Mutations at the interface of an antibody and a response regulator

The starting design was an antibody Fv modelled against a response regulator from Halalkalibacter oceani, where it sat across a helix and the loop and strand that follow it. All structures and binding outcomes described here were computed rather than measured.

Target sequence: MERILICDDSRFIRSVLKDIFVKLGHTVIDEVSNGAEAIQAYEYYQPSLVTLDLEMPGIDGIRALQLLVTSFPKAKVIIISGNRNKELLFESLRSGAKYYISKPVTEDKIIDAFRKLNISTS

Starting design, numbered sequentially along each chain: VH: EVQLVQSGAEVKKPGESLRISCKGSGYDLDNYFIEWVRQMPGKGLEWMGDIFIDMDLITYSPSFQGHVTISADKSISTAYLQWSSLKASDTAMYYCARPGRAGYDYKSYWGQGTLVTVSS VL: DIVMTQTPLSLPVTPGEPASISCKSSQSLLMKQLGQNRLTWYLQKPGQSPQLLIYWASNRASGVPDRFSGSGSGTDFTLKISRVEAEDVGVYYCQNTVSLTRTFGQGTKLEIK

Computed backbone of the complex, before any changes:
């Protein structure tokens, strides 16, 4: 049972992710729309997993990732990405992301990621 | 404590196949890149490619694309470098390395090297 | 691929004196999203695997003495040793760490004269 924090500026994407995570038996403990909120929510809720949109405006996703991993070295972060910049995706993995999922987000992609990370899918 | 331990030295003939290994311990290898680096006798370092093991994401240097295969077995925390047909020009020291990771620990770890000698 | 060019290729130094190594890249190493110059320096001592000295152009790795410093931006980078010691002998490499293909410079052999 993962306690998931969703960080994405798109209400639609957060809704899609939440529906999938709940269907797979996990809890979405908070939804935030930027990196600063993600840091505050992480400190408060201590989630077991964070999903982070790489294409957020304002503080871009790679900065939010670095701040999360620097502030919370044990954070498990999955990147959500439109898959447009291969170098940026590789940099997110080099910065400490555990996995990335390309848009469009589907249940099958989430299940594949969770299996690779030894996270329950039932 | 993080360690990368490579397989032992190899003496081969041209045309033979070979797979050398790089086994990690003391950390979560499947959440890192493993790089392969060649050093020909008396020459500098040449980046060959890398793999992000959890996703099997592989990048090759254009100079090595099609000449070697990089792979991994996540279940035993091991990366591999493989030739289907060795040439004399493959004689070199081969290193594996885990590069530093921004925002976490910026430490770089290198294997001890595997000497491959290919001669008739 | 980004070509990395080091000068000099051979650097004889009297102990206690400073040393300076130049590394130039064919393209900028600035990662604009983070404002970081992704240039890495390594030292390979005789008979050893390479060891990290400097990351992101100017940050010393853990355990590296403060006599080592890196500087530069964009395409021009410098590694300096303020006072060379006997243990500093070896080959110094710069590496492009901004792109997918992480090319090395040719190396600079530092030796005591």
């Amino acid at each position: 049972m993962e306690r998931i924090l969703i960080c994405d500026d798109s209400r639609f994407i957060r809704s899609v992710l939440k529906d999938i995570f709940v269907k797979l038996g996990h809890t979405v403990i908070d939804e935030v729309s930027n990196g600063a909120e993600a840091i505050q929510a992480y400190e408060y809720y201590q989630p077991s997993l964070v999903t982070l949109d790489l294409e957020m405006p304002g503080i871009d996703g790679i900065r939010a990732l670095q701040l999360l991993v620097t502030s919370f070295p044990k954070a498990k972060v999955i990147i959500i990405s439109g898959n447009r910049n291969k170098e940026l995706l590789f940099e997110s993995l080099r910065s400490g992301a555990k996995y990335y999922i390309s848009k469009p987000v589907t249940e099958d992609k989430i299940i594949d990621a969770f299996r690779k990370l030894n996270i329950s899918t039932s | 404590e993080v360690q990368l331990v490579q397989s032992g030295a190899e003496v081969k003939k041209p045309g033979e196949s070979l797979r050398i290994s790089c086994k990690g311990s003391g950390y979560d290898l499947d959440n890192y890149f493993i790089e392969w680096v060649r050093q020909m006798p008396g020459k500098g370092l040449e980046w060959m490619g890398d793999i992000f093991i959890d996703m099997d994401l592989i990048t090759y240097s254009p100079s090595f694309q099609g000449h070697v295969t990089i792979s991994a077995d996540k279940s035993i925390s091991t990366a591999y470098l493989q030739w289907s047909s060795l040439k004399a020009s493959d004689t070199a020291m081969y290193y594996c390395a885990r590069p530093g990771r921004a925002g976490y620990d910026y430490k770089s770890y290198w294997g001890q090297g595997t000497l491959v000698t290919v001669s008739s | 691929d980004i070509v990395m060019t080091q000068t000099p290729l051979s650097l004889p130094v009297t102990p206690g004196e400073p040393a300076s190594i130049s590394c130039k890249s064919s393209q900028s190493l600035l990662m604009k999203q983070l404002g970081q110059n992704r240039l890495t320096w390594y030292l390979q001592k005789p008979g050893q695997s390479p060891q990290l000295l400097i990351y992101w152009a100017s940050n010393r790795a853990s355990g590296v003495p403060d006599r080592f410093s890196g500087s530069g931006s964009g395409t021009d980078f410098t590694l300096k040793i303020s006072r060379v010691e006997a243990e500093d002998v070896g080959v110094y490499y710069c590496q492009n760490t901004v792109s997918l293909t992480r090319t090395f410079g040719q190396g600079t052999k530092l030796e005591i004269k």

Heavy Phe33, Phe52, Met55 and Leu57 covered a hydrophobic patch formed by target Phe90, Leu93, Tyr99 and Tyr100. Beside it, heavy Asp50 made a salt bridge with target Arg94, and light Arg38 made another with target Glu91. Heavy Tyr104 and light Leu34 reached a second helix. This design was the first baseline, meaning the best design so far, from which each mutant was made and against which it was judged.

The first mutant combined heavy Y104W with light L34I, S99T and R102T, and scored far below the baseline. Heavy Trp104 kept target Pro73 but lost Val69, while light Ile34 kept target Ile62 but lost Arg63 and Gln66. Both light threonines only grazed the target. Shortening light Arg102 removed a like charge near target Arg94, but sacrificed packing there too. Diminished packing overall may explain the decline.

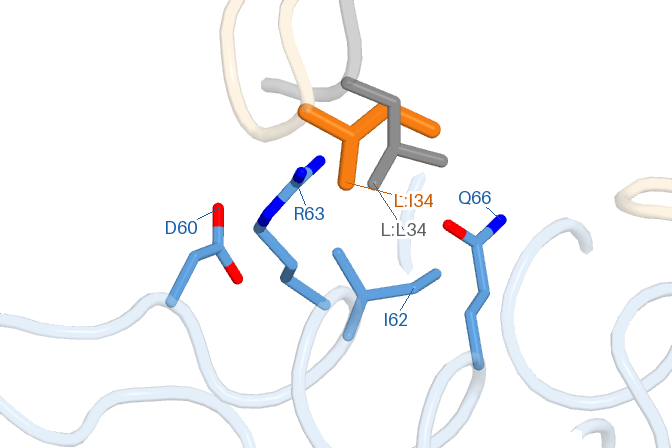
Light L34I near target Ile62, Arg63 and Gln66, with the old side chain gray, the new one orange and target residues blue. The close-ups each come from a single predicted structure, whose polar contacts are dashed; the text follows the consensus of the predictions, so the two can differ.

Heavy L57I, G103D and Y104F, together with light V98G, were predicted to make binding much weaker. Heavy Ile57, which branches closer to the backbone than leucine, held target Phe90 but no longer reached Tyr100. Heavy Asp103 and Phe104 made no lasting contact, so the tip of CDR-H3 lost its hold on the second helix. Light position 98 was out of contact before and after.

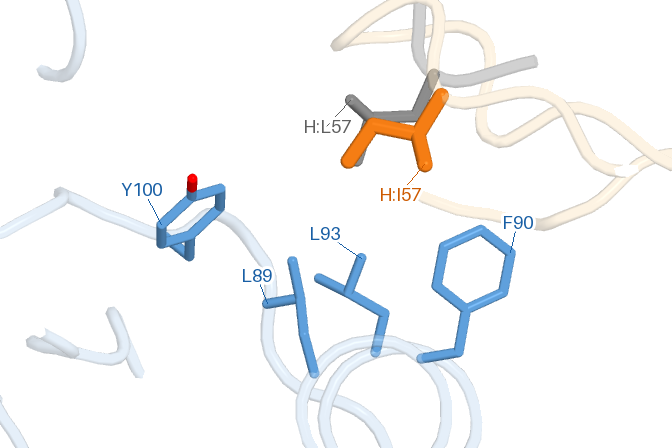
Heavy L57I beside target Phe90, Leu93 and Tyr100.

With heavy D50T and light R38F, the design scored below the baseline. Heavy Thr50 lost the salt bridge to target Arg94, and light Phe38 merely rested against target Glu91. Neutral side chains probably served these charged partners less well, although the two losses could not be weighed separately.

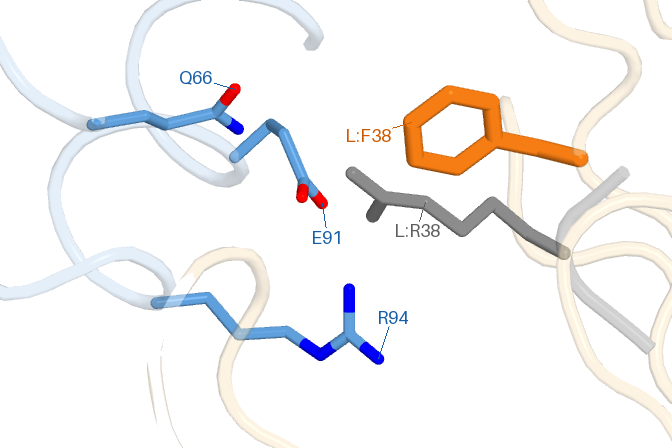
Light R38F with target Gln66, Glu91 and Arg94.

A mutant carrying light R38V and L100Y fell far below the baseline. It could not be placed reliably on the target, so its contacts were unknown. Valine could not replace the salt bridge to target Glu91, and tyrosine may have been too bulky where leucine had fitted against target Lys86, Glu87 and Phe90.

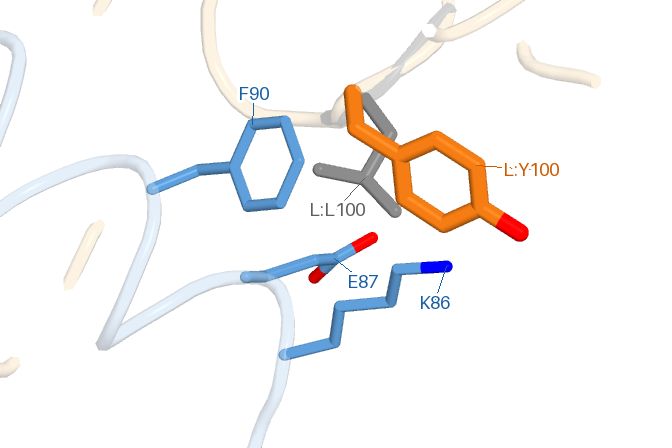
Light L100Y laid onto the baseline's pose, near target Lys86, Glu87 and Phe90.

The mutant with heavy D50L and F52W was predicted to bind far more weakly. Again no dependable pose emerged. Leucine removed the negative partner of target Arg94, and the larger tryptophan may have crowded target Leu93, against which phenylalanine had lain.

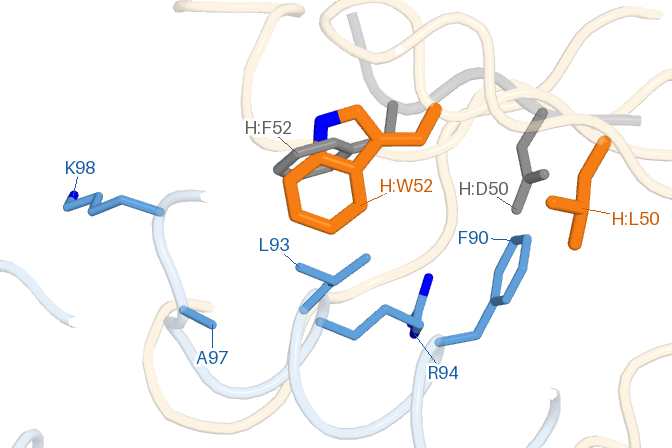
Heavy F52W and D50L with target Phe90, Leu93, Arg94 and Lys98.

Heavy D54Q and A102P gave a mutant that scored above the baseline and replaced it. Heavy Asp54 had only brushed the target, whereas the longer glutamine hydrogen-bonded to the backbone of target Lys116 and packed against Leu117. Heavy Pro102 made little contact but may have stiffened CDR-H3, and heavy Arg101 no longer lay close to the like charge of target Lys98. Either mutation could have contributed.

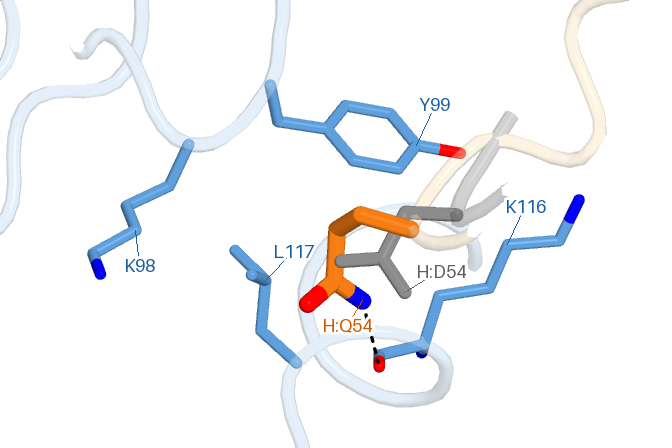
Heavy D54Q near target Lys98, Tyr99, Lys116 and Leu117.

Heavy F52Y with light N37Q scored about level with the baseline and was not kept. The tyrosine stayed against target Leu93 and added hydrogen bonds to the backbone of Ala97 and Lys98, while light position 37 remained out of contact. The renewed approach of heavy Arg101 to target Lys98 may have offset any benefit.

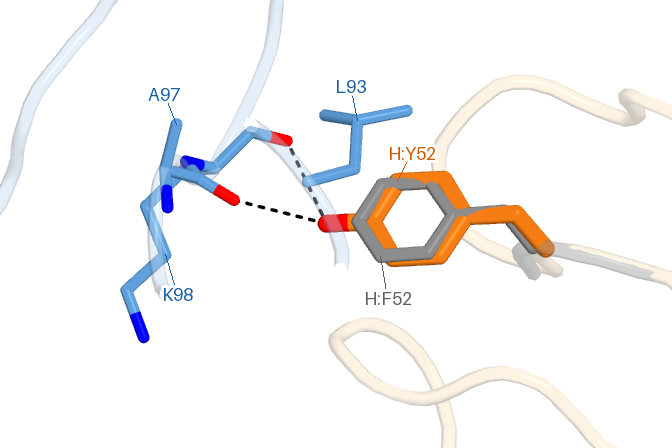
Heavy F52Y beside target Leu93, Ala97 and Lys98.

The pair heavy F33V and Q54L was predicted to bind much more weakly. The ring of heavy Phe33 had spanned target Phe90, Leu93 and Arg94, and the small valine held none of them. Heavy Leu54 lay against target Tyr99 and Lys116 but could not make glutamine's hydrogen bond. A gap at the center of the interface was a plausible cause.

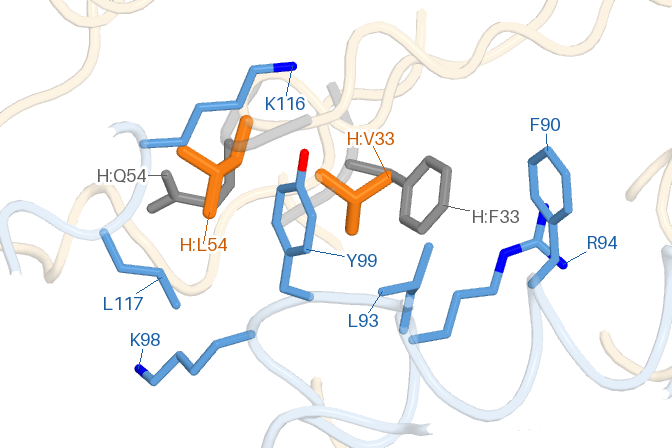
Heavy Q54L and F33V with target Phe90, Leu93, Arg94, Tyr99 and Lys116.

Combining heavy N31T, F52Y and I53P with light M31F gave tighter predicted binding, and this mutant became the baseline. Heavy Tyr52 again bonded to the backbone of target Ala97 and Lys98. Heavy Thr31 stayed against Lys98 but gave up the hydrogen bonds asparagine had made in the preceding baseline, and light Phe31 took over methionine's contact with target Glu91. Heavy Pro53, off the interface, may have shaped CDR-H2, whose Gln54 and Leu57 now packed against target Tyr99 and Tyr100, respectively. Since F52Y had brought no gain earlier, it could not take the credit alone.

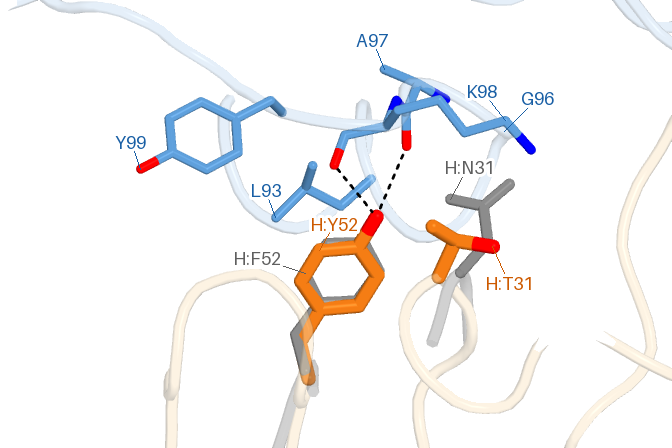
Heavy F52Y and N31T near target Leu93, Ala97, Lys98 and Tyr99.

Heavy Y52N plus light L34V scored well below this baseline. Asparagine scarcely reached target Leu93 and lost the packing and hydrogen bonds of tyrosine, while heavy Gln54 and Leu57 slipped off target Leu117 and Tyr100. Light Val34 still met target Ile62 and Arg63, which made the missing ring the likelier cause.

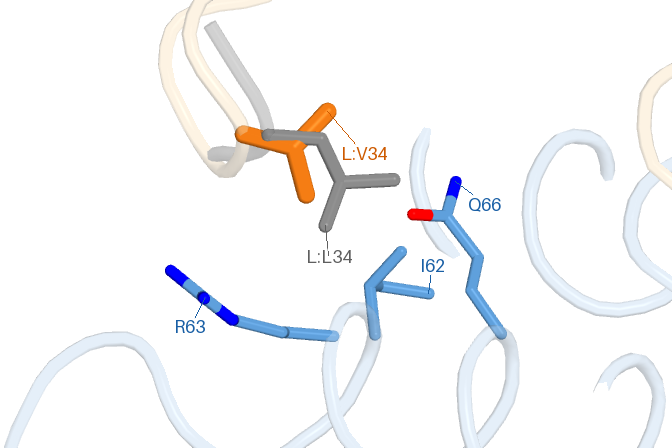
Light L34V beside target Ile62, Arg63 and Gln66.

The mutant bearing heavy F33Q, D50W and M55E and light Q36F was predicted to bind far more weakly. Its position on the target was too uncertain to describe. It put polar side chains where phenylalanine and methionine had covered the hydrophobic patch, and removed the groups that had bonded to target Arg94 and Gln66. Any of these changes might have been disruptive.

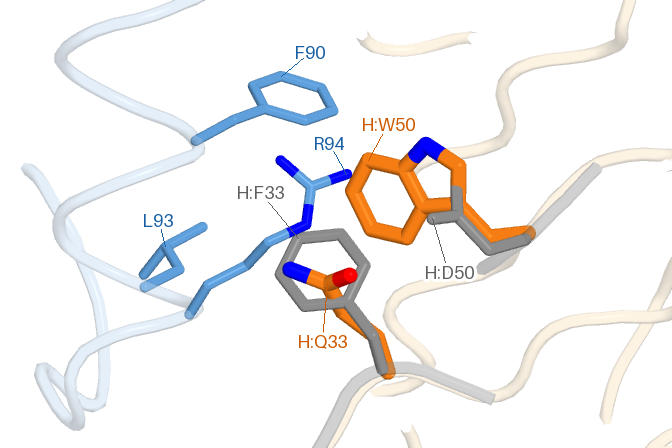
Heavy F33Q and D50W laid onto the baseline's pose, with target Phe90, Leu93 and Arg94.

With heavy L29F and Y106F, the design scored above the baseline, and both mutations were carried forward. Neither position held a steady contact before or after. However, heavy Arg101 gained a hydrogen bond to the backbone of target Leu93, and heavy Tyr104 settled against target Val69 and Thr70, suggesting an indirect effect on the seating of CDR-H3.

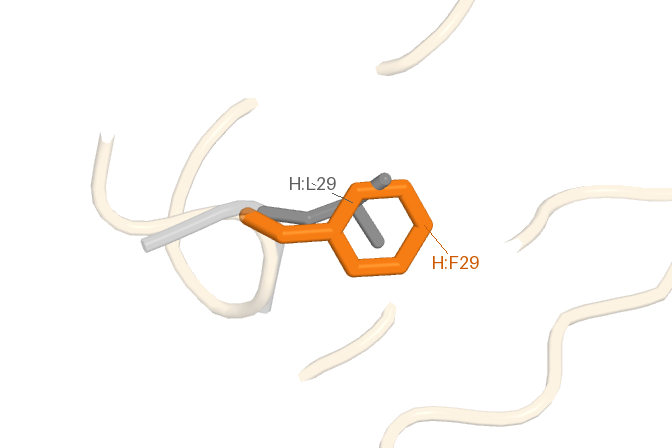
Heavy L29F, with no target residue near enough to be drawn.

Heavy Y52F and Y104E left predicted binding essentially unchanged, and the baseline stood. Heavy Phe52 retained only target Leu93, and heavy Glu104 lost tyrosine's packing and its hydrogen bond to the backbone of target Ser95. Heavy Arg101 and Pro102 gained some packing, but the contacts did not fully explain this tolerance. Neither tyrosine appeared indispensable.

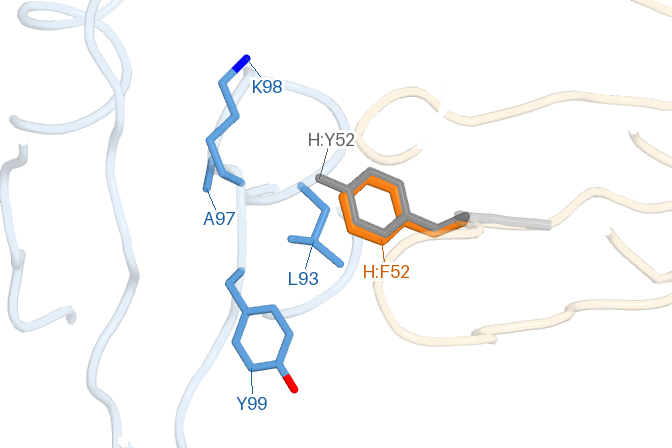
Heavy Y52F near target Leu93, Ala97, Lys98 and Tyr99.

The combination of heavy L57I and Y104F scored below the baseline. Isoleucine again lost target Tyr100, and phenylalanine kept only target Pro73, without the hydrogen bond to Ser95. Because glutamate had been tolerated at heavy position 104, suspicion fell more on L57I.

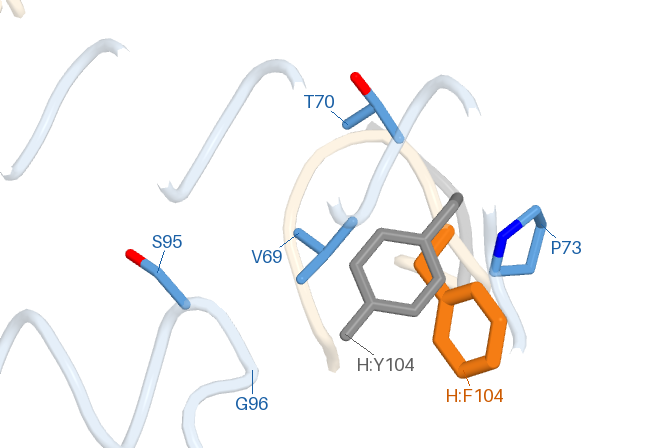
Heavy Y104F with target Val69, Thr70, Pro73 and Ser95.

Pairing heavy L57I with light F31R weakened predicted binding greatly. Light Arg31 formed salt bridges with target Glu87 and Glu91, but heavy Ile57 once more missed target Tyr100, and heavy Tyr52 and Tyr104 lost some contacts. The new charge pairs apparently did not compensate, though neither mutation was tested alone.

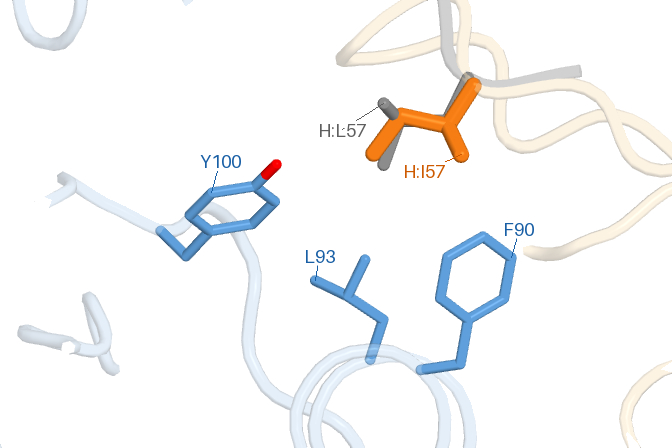
Heavy L57I beside target Phe90, Leu93 and Tyr100.

The best design therefore carried heavy L29F, N31T, F52Y, I53P, D54Q, A102P and Y106F, with light M31F. It scored far above the starting design, and its interface was modelled with confidence.

Final design: VH: EVQLVQSGAEVKKPGESLRISCKGSGYDFDTYFIEWVRQMPGKGLEWMGDIYPQMDLITYSPSFQGHVTISADKSISTAYLQWSSLKASDTAMYYCARPGRPGYDFKSYWGQGTLVTVSS VL: DIVMTQTPLSLPVTPGEPASISCKSSQSLLFKQLGQNRLTWYLQKPGQSPQLLIYWASNRASGVPDRFSGSGSGTDFTLKISRVEAEDVGVYYCQNTVSLTRTFGQGTKLEIK

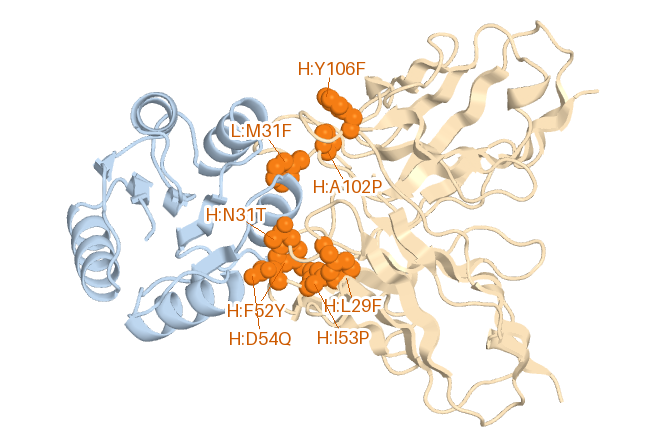
The final complex, with the target pale blue, the binder pale orange and side chains differing from the start shown as orange spheres.

Overall, the predictions favored a binder that covered target Phe90, Leu93, Tyr99 and Tyr100 with hydrophobic side chains: phenylalanine at heavy 33, phenylalanine or tyrosine at heavy 52, methionine at heavy 55 and leucine at heavy 57. They also favored heavy Asp50 opposite target Arg94, light Arg38 opposite target Glu91, and glutamine at heavy 54 reaching toward target Leu117. Leucines at light 34 and 100 filled out the interface, while heavy 104 seemed less critical. The changes to avoid, all inferred from combined mutations, were removing either original salt bridge, shrinking the central aromatic residues, adding bulk at heavy 52 or light 100, and placing isoleucine at heavy 57.